The target is a transcriptional regulator.

Target sequence: MRPDTAVATTQEPRQNADNGFDTWRALQKATDKKRADILADIVGHPKGMPSVEELEYMNPPLSDDAIRRHLKTLEGVDVVREREFEPGERLRDYPYKFYELTETARDLFDRNGLFPEDAWRRQYRAVEKTARIREIEEMPRPET

Starting minibinder: HPSKKETDYLGYKKIKLKPQLLKVLYNLEKDLEEMKKNGIGDPKEVEEAIKETRESIKKLENS

Every structure and every effect on binding described here was predicted by computer, and none was measured.

The first round changed lysine 13 to leucine in the binder's first helix, and predicted binding was weaker. Neither the starting design nor the variant could be placed on the target with confidence, so there were no reliable contacts to explain the loss. The starting sequence remained the working design.

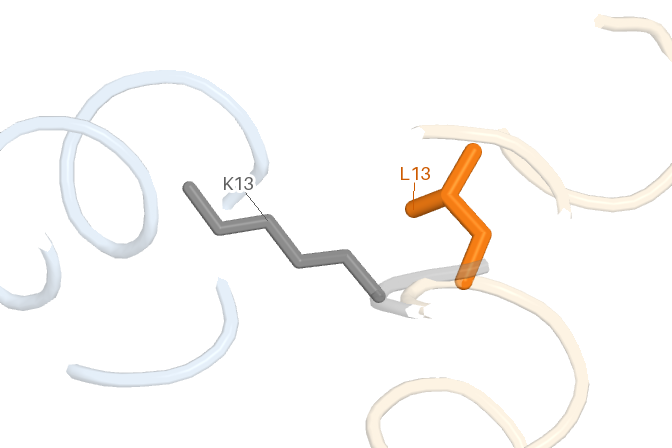
Lysine 13 to leucine, with the old binder laid onto the new pose and the old side chain gray and the new one orange; target residues are blue in close-ups, though none is near enough to appear here. Dashes in these pictures mark polar contacts in a single prediction; the text goes by what most predictions agree on, which may be fewer bonds.

Round two took leucine 17 to valine, one turn further along the same helix, and predicted affinity was lower. Valine is shorter than leucine and less comfortable in a helix, and either could have mattered. With the pose still uncertain, the cause stayed open, and leucine was retained.

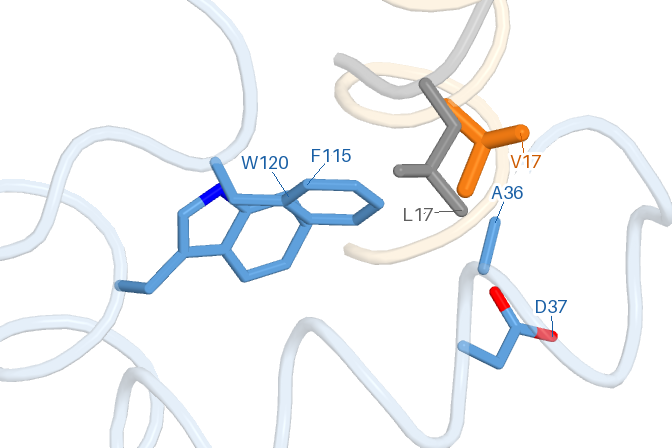
Leucine 17 to valine, with the target's Ala36, Asp37, Phe115 and Trp120.

Mutating asparagine 27 to leucine, also in the first helix, was predicted to strengthen binding. The complex now had a credible pose, in which the new leucine rested against the target's own Leu27 and its Asn112. A nonpolar side chain may have helped by covering that patch, although there was no dependable earlier pose to compare it with. This variant became the working design.

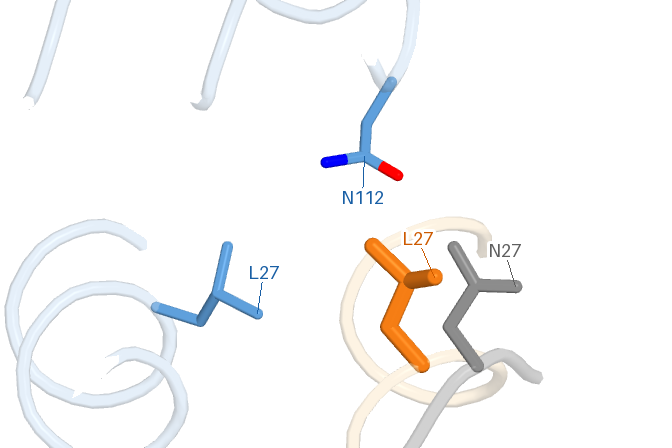
Asparagine 27 to leucine in the binder, with the target's Leu27 and Asn112.

In round four, lysine 5 to arginine left predicted binding essentially unchanged. Near the start of the first helix, the lysine had leaned on the target's Ala126, while the arginine lay against the target's Glu128 and formed a salt bridge with it. Charge pairs exposed to water often add little, because both partners are already well solvated, and that may have been the case here. The mutation was not kept.

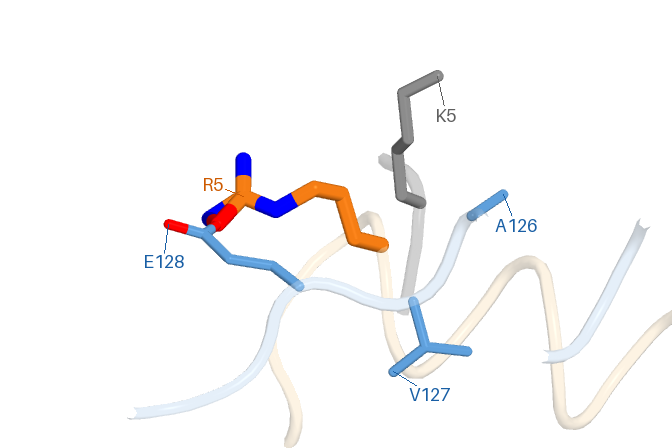
Lysine 5 to arginine, with the target's Ala126, Val127 and Glu128.

Predicted binding was weaker when round five changed tyrosine 12 to leucine. The tyrosine had pressed against the target's Trp120 and Gln123 from the first helix, and without it the binder no longer had a trustworthy placement. Leucine is hydrophobic too, but it probably could not replace the broad, flat surface that an aromatic ring offers a tryptophan. Tyrosine stayed.

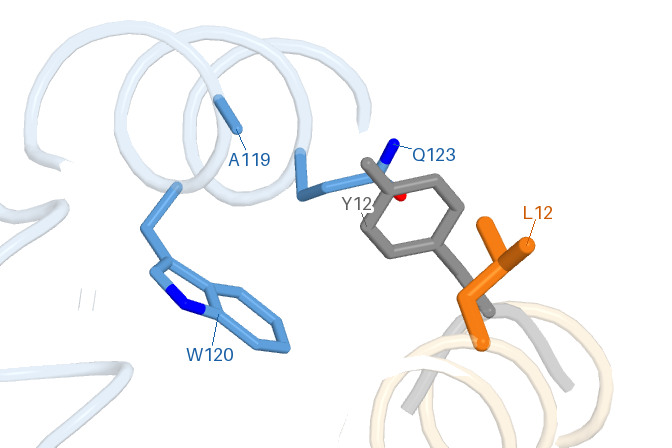
Tyrosine 12 to leucine, with the target's Ala119, Trp120 and Gln123.

Round six changed tyrosine 9 to phenylalanine, which lowered predicted affinity. This first-helix tyrosine had sat among the target's Met58, Trp120, Gln123, Tyr124 and Val127 and made a hydrogen bond to its Asp41. With phenylalanine, the pose became uncertain. The two side chains differ only by a hydroxyl group, which suggests that the bond to Asp41 helped fix the ring in its pocket. The working design kept its tyrosine.

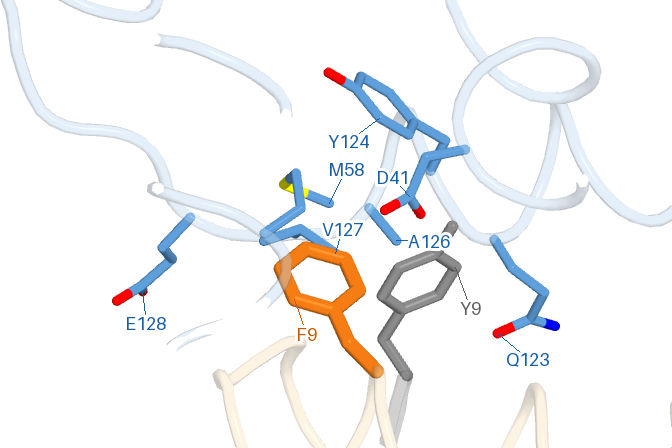
Tyrosine 9 to phenylalanine, with the variant laid onto the earlier design's pose and the target's Asp41, Met58, Gln123, Tyr124 and Val127 among the residues drawn.

Next came glutamate 45 to arginine in the second helix, with no real effect on predicted binding. Both side chains lay against the target's Trp24, but a salt bridge to the target's Arg25 gave way to a close approach between positive charges. That looks unfavorable, so the flat result suggests that charge mattered little at this spot, perhaps because long, flexible side chains can turn their tips toward water. Glutamate was left in place.

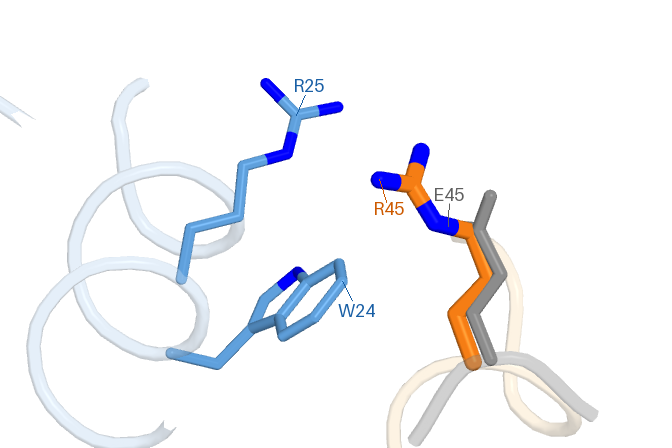
Glutamate 45 to arginine, with the target's Trp24 and Arg25.

Round eight changed lysine 5 to serine, and predicted binding was stronger. Where the lysine had touched the target's Ala126, the serine nestled against Val127 and hydrogen-bonded to the backbone of Glu128 in the adjoining target loop. Since arginine had reached Glu128 without benefit, the gain plausibly came from a short polar side chain meeting the backbone at close range, with little flexibility to give up. Ser5 joined the working design.

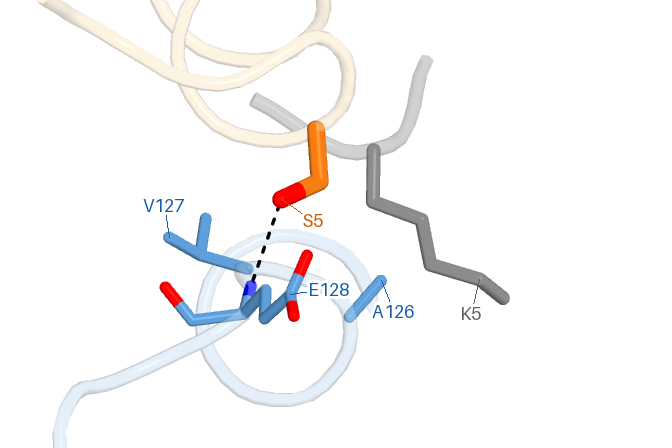
Lysine 5 to serine, with the target's Ala126, Val127 and Glu128.

Changing serine 56 to tryptophan in the second helix was predicted to weaken binding. The serine had touched the target's Asp32 and made a hydrogen bond to the backbone of its Thr31. Tryptophan lay across the target's Asp32 and Lys33 but lost that bond. A bulky ring on charged surface residues was apparently a poor trade for a small, well-placed hydroxyl, and the mutation was dropped.

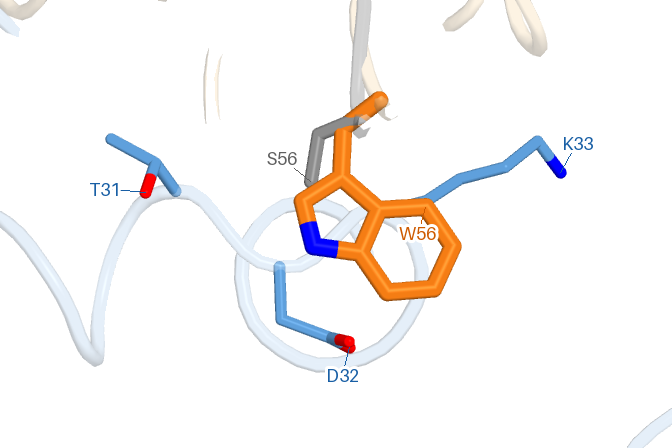
Serine 56 to tryptophan, with the target's Thr31, Asp32 and Lys33.

In round ten, glutamate 6 to aspartate gave lower predicted affinity. The glutamate, early in the first helix, had hydrogen-bonded to the target's Tyr57, whereas aspartate only grazed that tyrosine and the target's Val127 and Glu128. Aspartate carries the same charge on a chain one carbon shorter, so it most likely lacked the reach to make the bond. It was not carried forward.

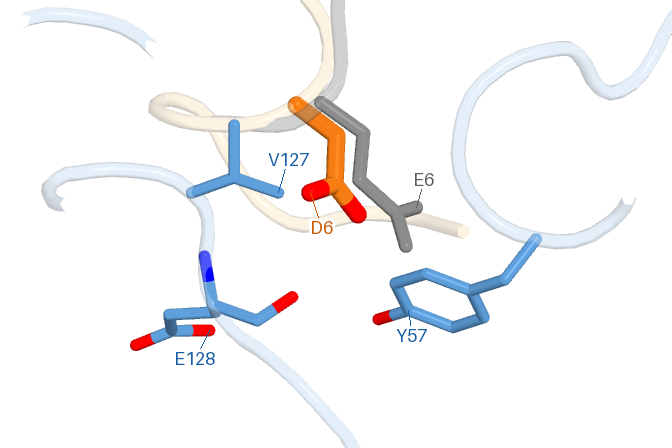
Glutamate 6 to aspartate, with the target's Tyr57, Val127 and Glu128.

Round eleven changed leucine 17 to aspartate, and predicted binding was much weaker. In the working design, the leucine was tucked against the target's Ala36, Asp37 and Trp120, while the variant had no reliable pose. Aspartate would bring a negative charge into a largely nonpolar site, next to an acidic residue. Together with the earlier valine result, this pointed to a need for a hydrophobic side chain with leucine's reach, and Leu17 remained.

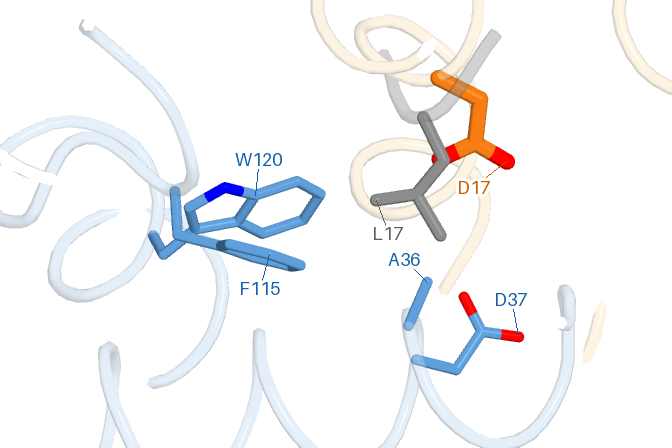
Leucine 17 to aspartate, with the target's Ala36, Asp37, Phe115 and Trp120.

Predicted affinity was higher after round twelve changed glutamate 6 to glutamine. The glutamate's hydrogen bond to the target's Tyr57 was replaced by one to that residue's backbone, and the glutamine settled against both Tyr57 and Pro60. The binder's Pro2 and Leu10 also came into contact with the target's Pro60, although its Ser5 slipped off the target's Val127.

Glutamine keeps the length that aspartate lacked, sheds the charge and can donate a hydrogen bond to a backbone carbonyl. That combination may have let this end of the helix sit closer to the target's proline loop. Gln6 entered the working design.

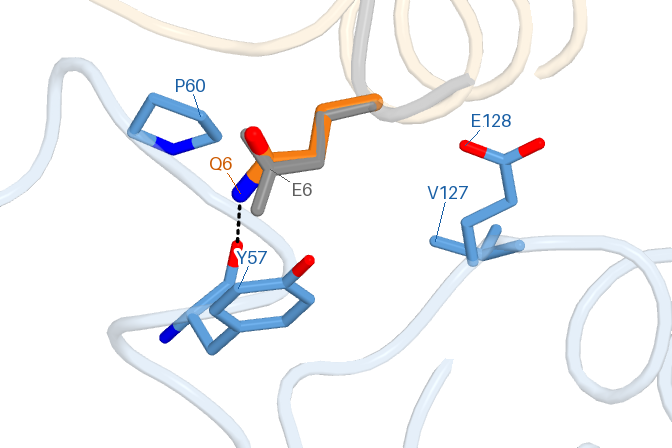
Glutamate 6 to glutamine, with the target's Tyr57, Pro60, Val127 and Glu128.

Round thirteen changed leucine 27 to asparagine, the residue it started as, and predicted binding was much stronger. The leucine had simply rested on the target's Asn112, but the asparagine formed a hydrogen bond with it. Other contacts shifted too, as the binder's Leu10 met the target's Pro61, Gln20 met Pro116 and Lys23 met Asn112. Meanwhile the binder's Leu17 left the target's Asp37, and its Val24 left the target's Leu27 and Thr31.

The opposite swap had helped in round three, so neither residue was favored in every setting. The binder had since acquired Ser5 and Gln6. One reading is that leucine helped a poorly anchored helix find a pose, while asparagine offered the better fit once the helix's start was secured. Asn27 was carried forward.

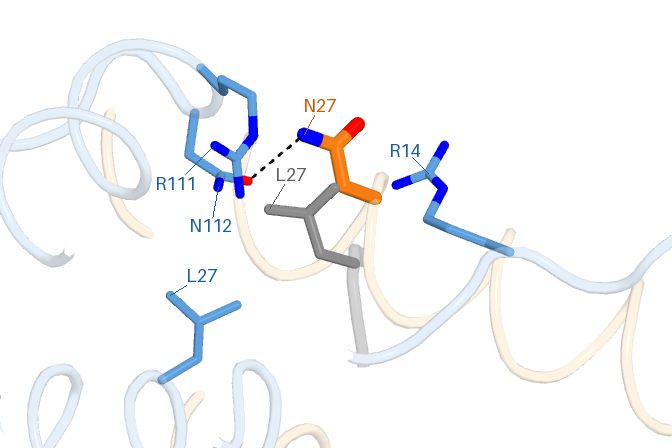
Leucine 27 to asparagine in the binder, with the target's Arg14, Leu27, Arg111 and Asn112.

The next mutation, leucine 28 to methionine in the first helix, was predicted to weaken binding substantially. Leucine had only brushed the target's Trp24 and Leu27, and methionine made fuller contact with Trp24. The binder's Leu17 regained the target's Asp37, and its Glu52 hydrogen-bonded to the target's Gln28. However, the binder's Ser5, Gln20 and Val24 lost their close fit against the target's Glu128, Pro116 and Asn112, respectively. The longer side chain may have nudged the whole binder out of position, though these mixed changes do not fully explain so large a drop. Leucine was kept.

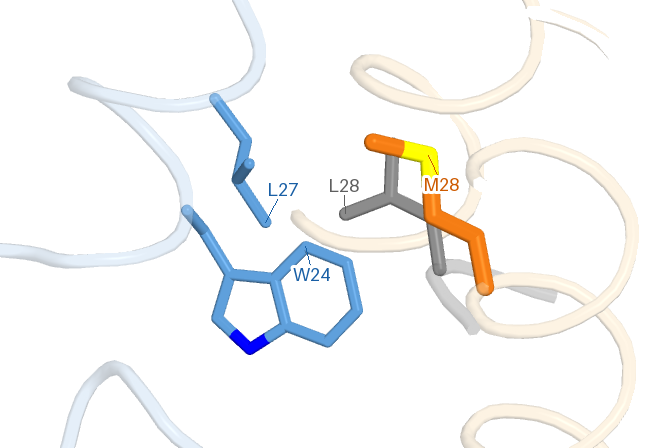
Leucine 28 to methionine, with the target's Trp24 and Leu27.

In round fifteen, glutamine 6 to glutamate made predicted affinity far lower. Glutamine had held the backbone of the target's Tyr57 and lain against Tyr57 and Pro60, and with glutamate the binder could no longer be positioned with any certainty. This agreed with round twelve and supported the idea that a neutral amide suits the site better than a carboxylate. It also showed that Ser5 and Asn27 were not enough to give a dependable pose without Gln6, which stayed.

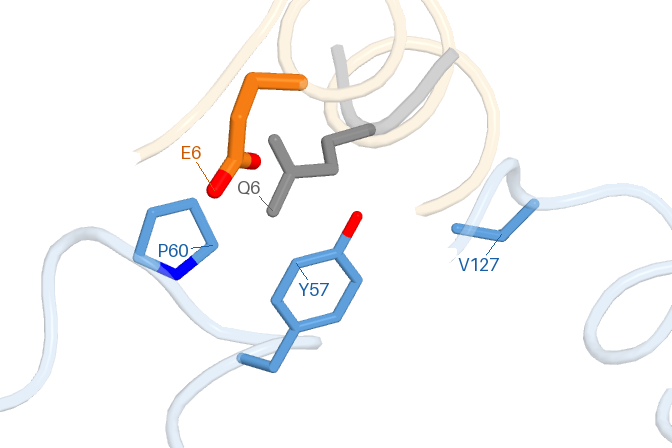
Glutamine 6 to glutamate, with the target's Tyr57, Pro60 and Val127.

Round sixteen changed asparagine 38 to aspartate at the far end of the first helix, and predicted binding was about the same. Asparagine had skimmed the target's Gln11, and aspartate skimmed its Thr10. On the fringe of the interface, the added charge seemed to have little to act on, and the mutation was not adopted.

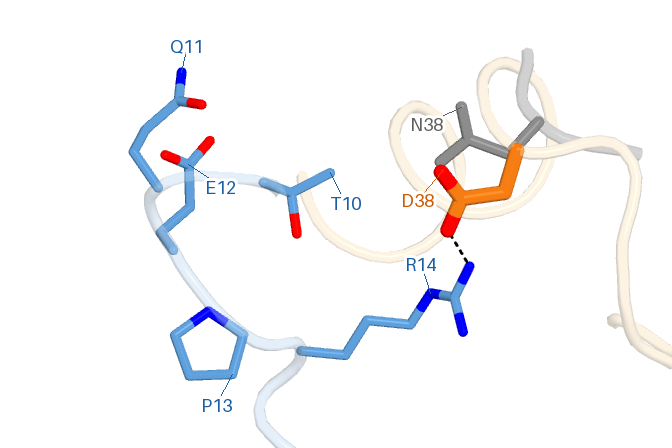
Asparagine 38 to aspartate, with the target's Thr10, Gln11, Glu12, Pro13 and Arg14.

The best design overall was therefore the one from round thirteen: HPSKSQTDYLGYKKIKLKPQLLKVLYNLEKDLEEMKKNGIGDPKEVEEAIKETRESIKKLENS

It differed from the start only by lysine 5 to serine and glutamate 6 to glutamine, yet its predicted binding was much stronger and its modelled interface was confident.

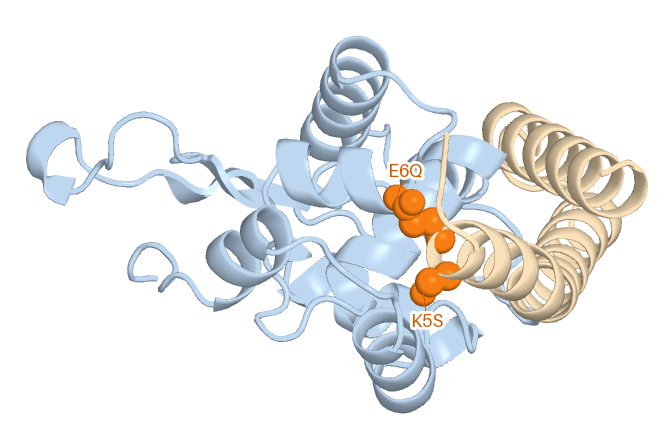
The whole final complex, with the target pale blue, the binder pale orange and the side chains that differ from the start shown as orange spheres.

Against this target, the predictions favor a first helix that grips through a nonpolar center with polar anchors on either side. In the center, the binder's Tyr9, Tyr12 and Leu17 gather around the target's Trp120. Position 9 does best with a ring and a hydroxyl for the target's Asp41, position 12 with an aromatic side chain, and position 17 with a full-length hydrophobic one. The binder's Lys13, which fared better than leucine, forms a salt bridge with the target's Asp41 and hydrogen bonds with its Asn59 and the backbone of Asp37.

For the anchors, the predictions favor a small serine at binder position 5 for the backbone of the target's Glu128, and a neutral glutamine at position 6 for the backbone of its Tyr57. With those in place, asparagine at position 27 is preferred opposite the target's Asn112. On the second helix, a small hydroxyl at position 56 suits the backbone of the target's Thr31.

The changes to avoid are acidic residues at binder positions 6 and 17, methionine at 28, a bulky ring at 56, and any trimming of the two tyrosines or Leu17. Altering the charge at 38 or 45, or adding a salt bridge at 5, made little difference to predicted binding.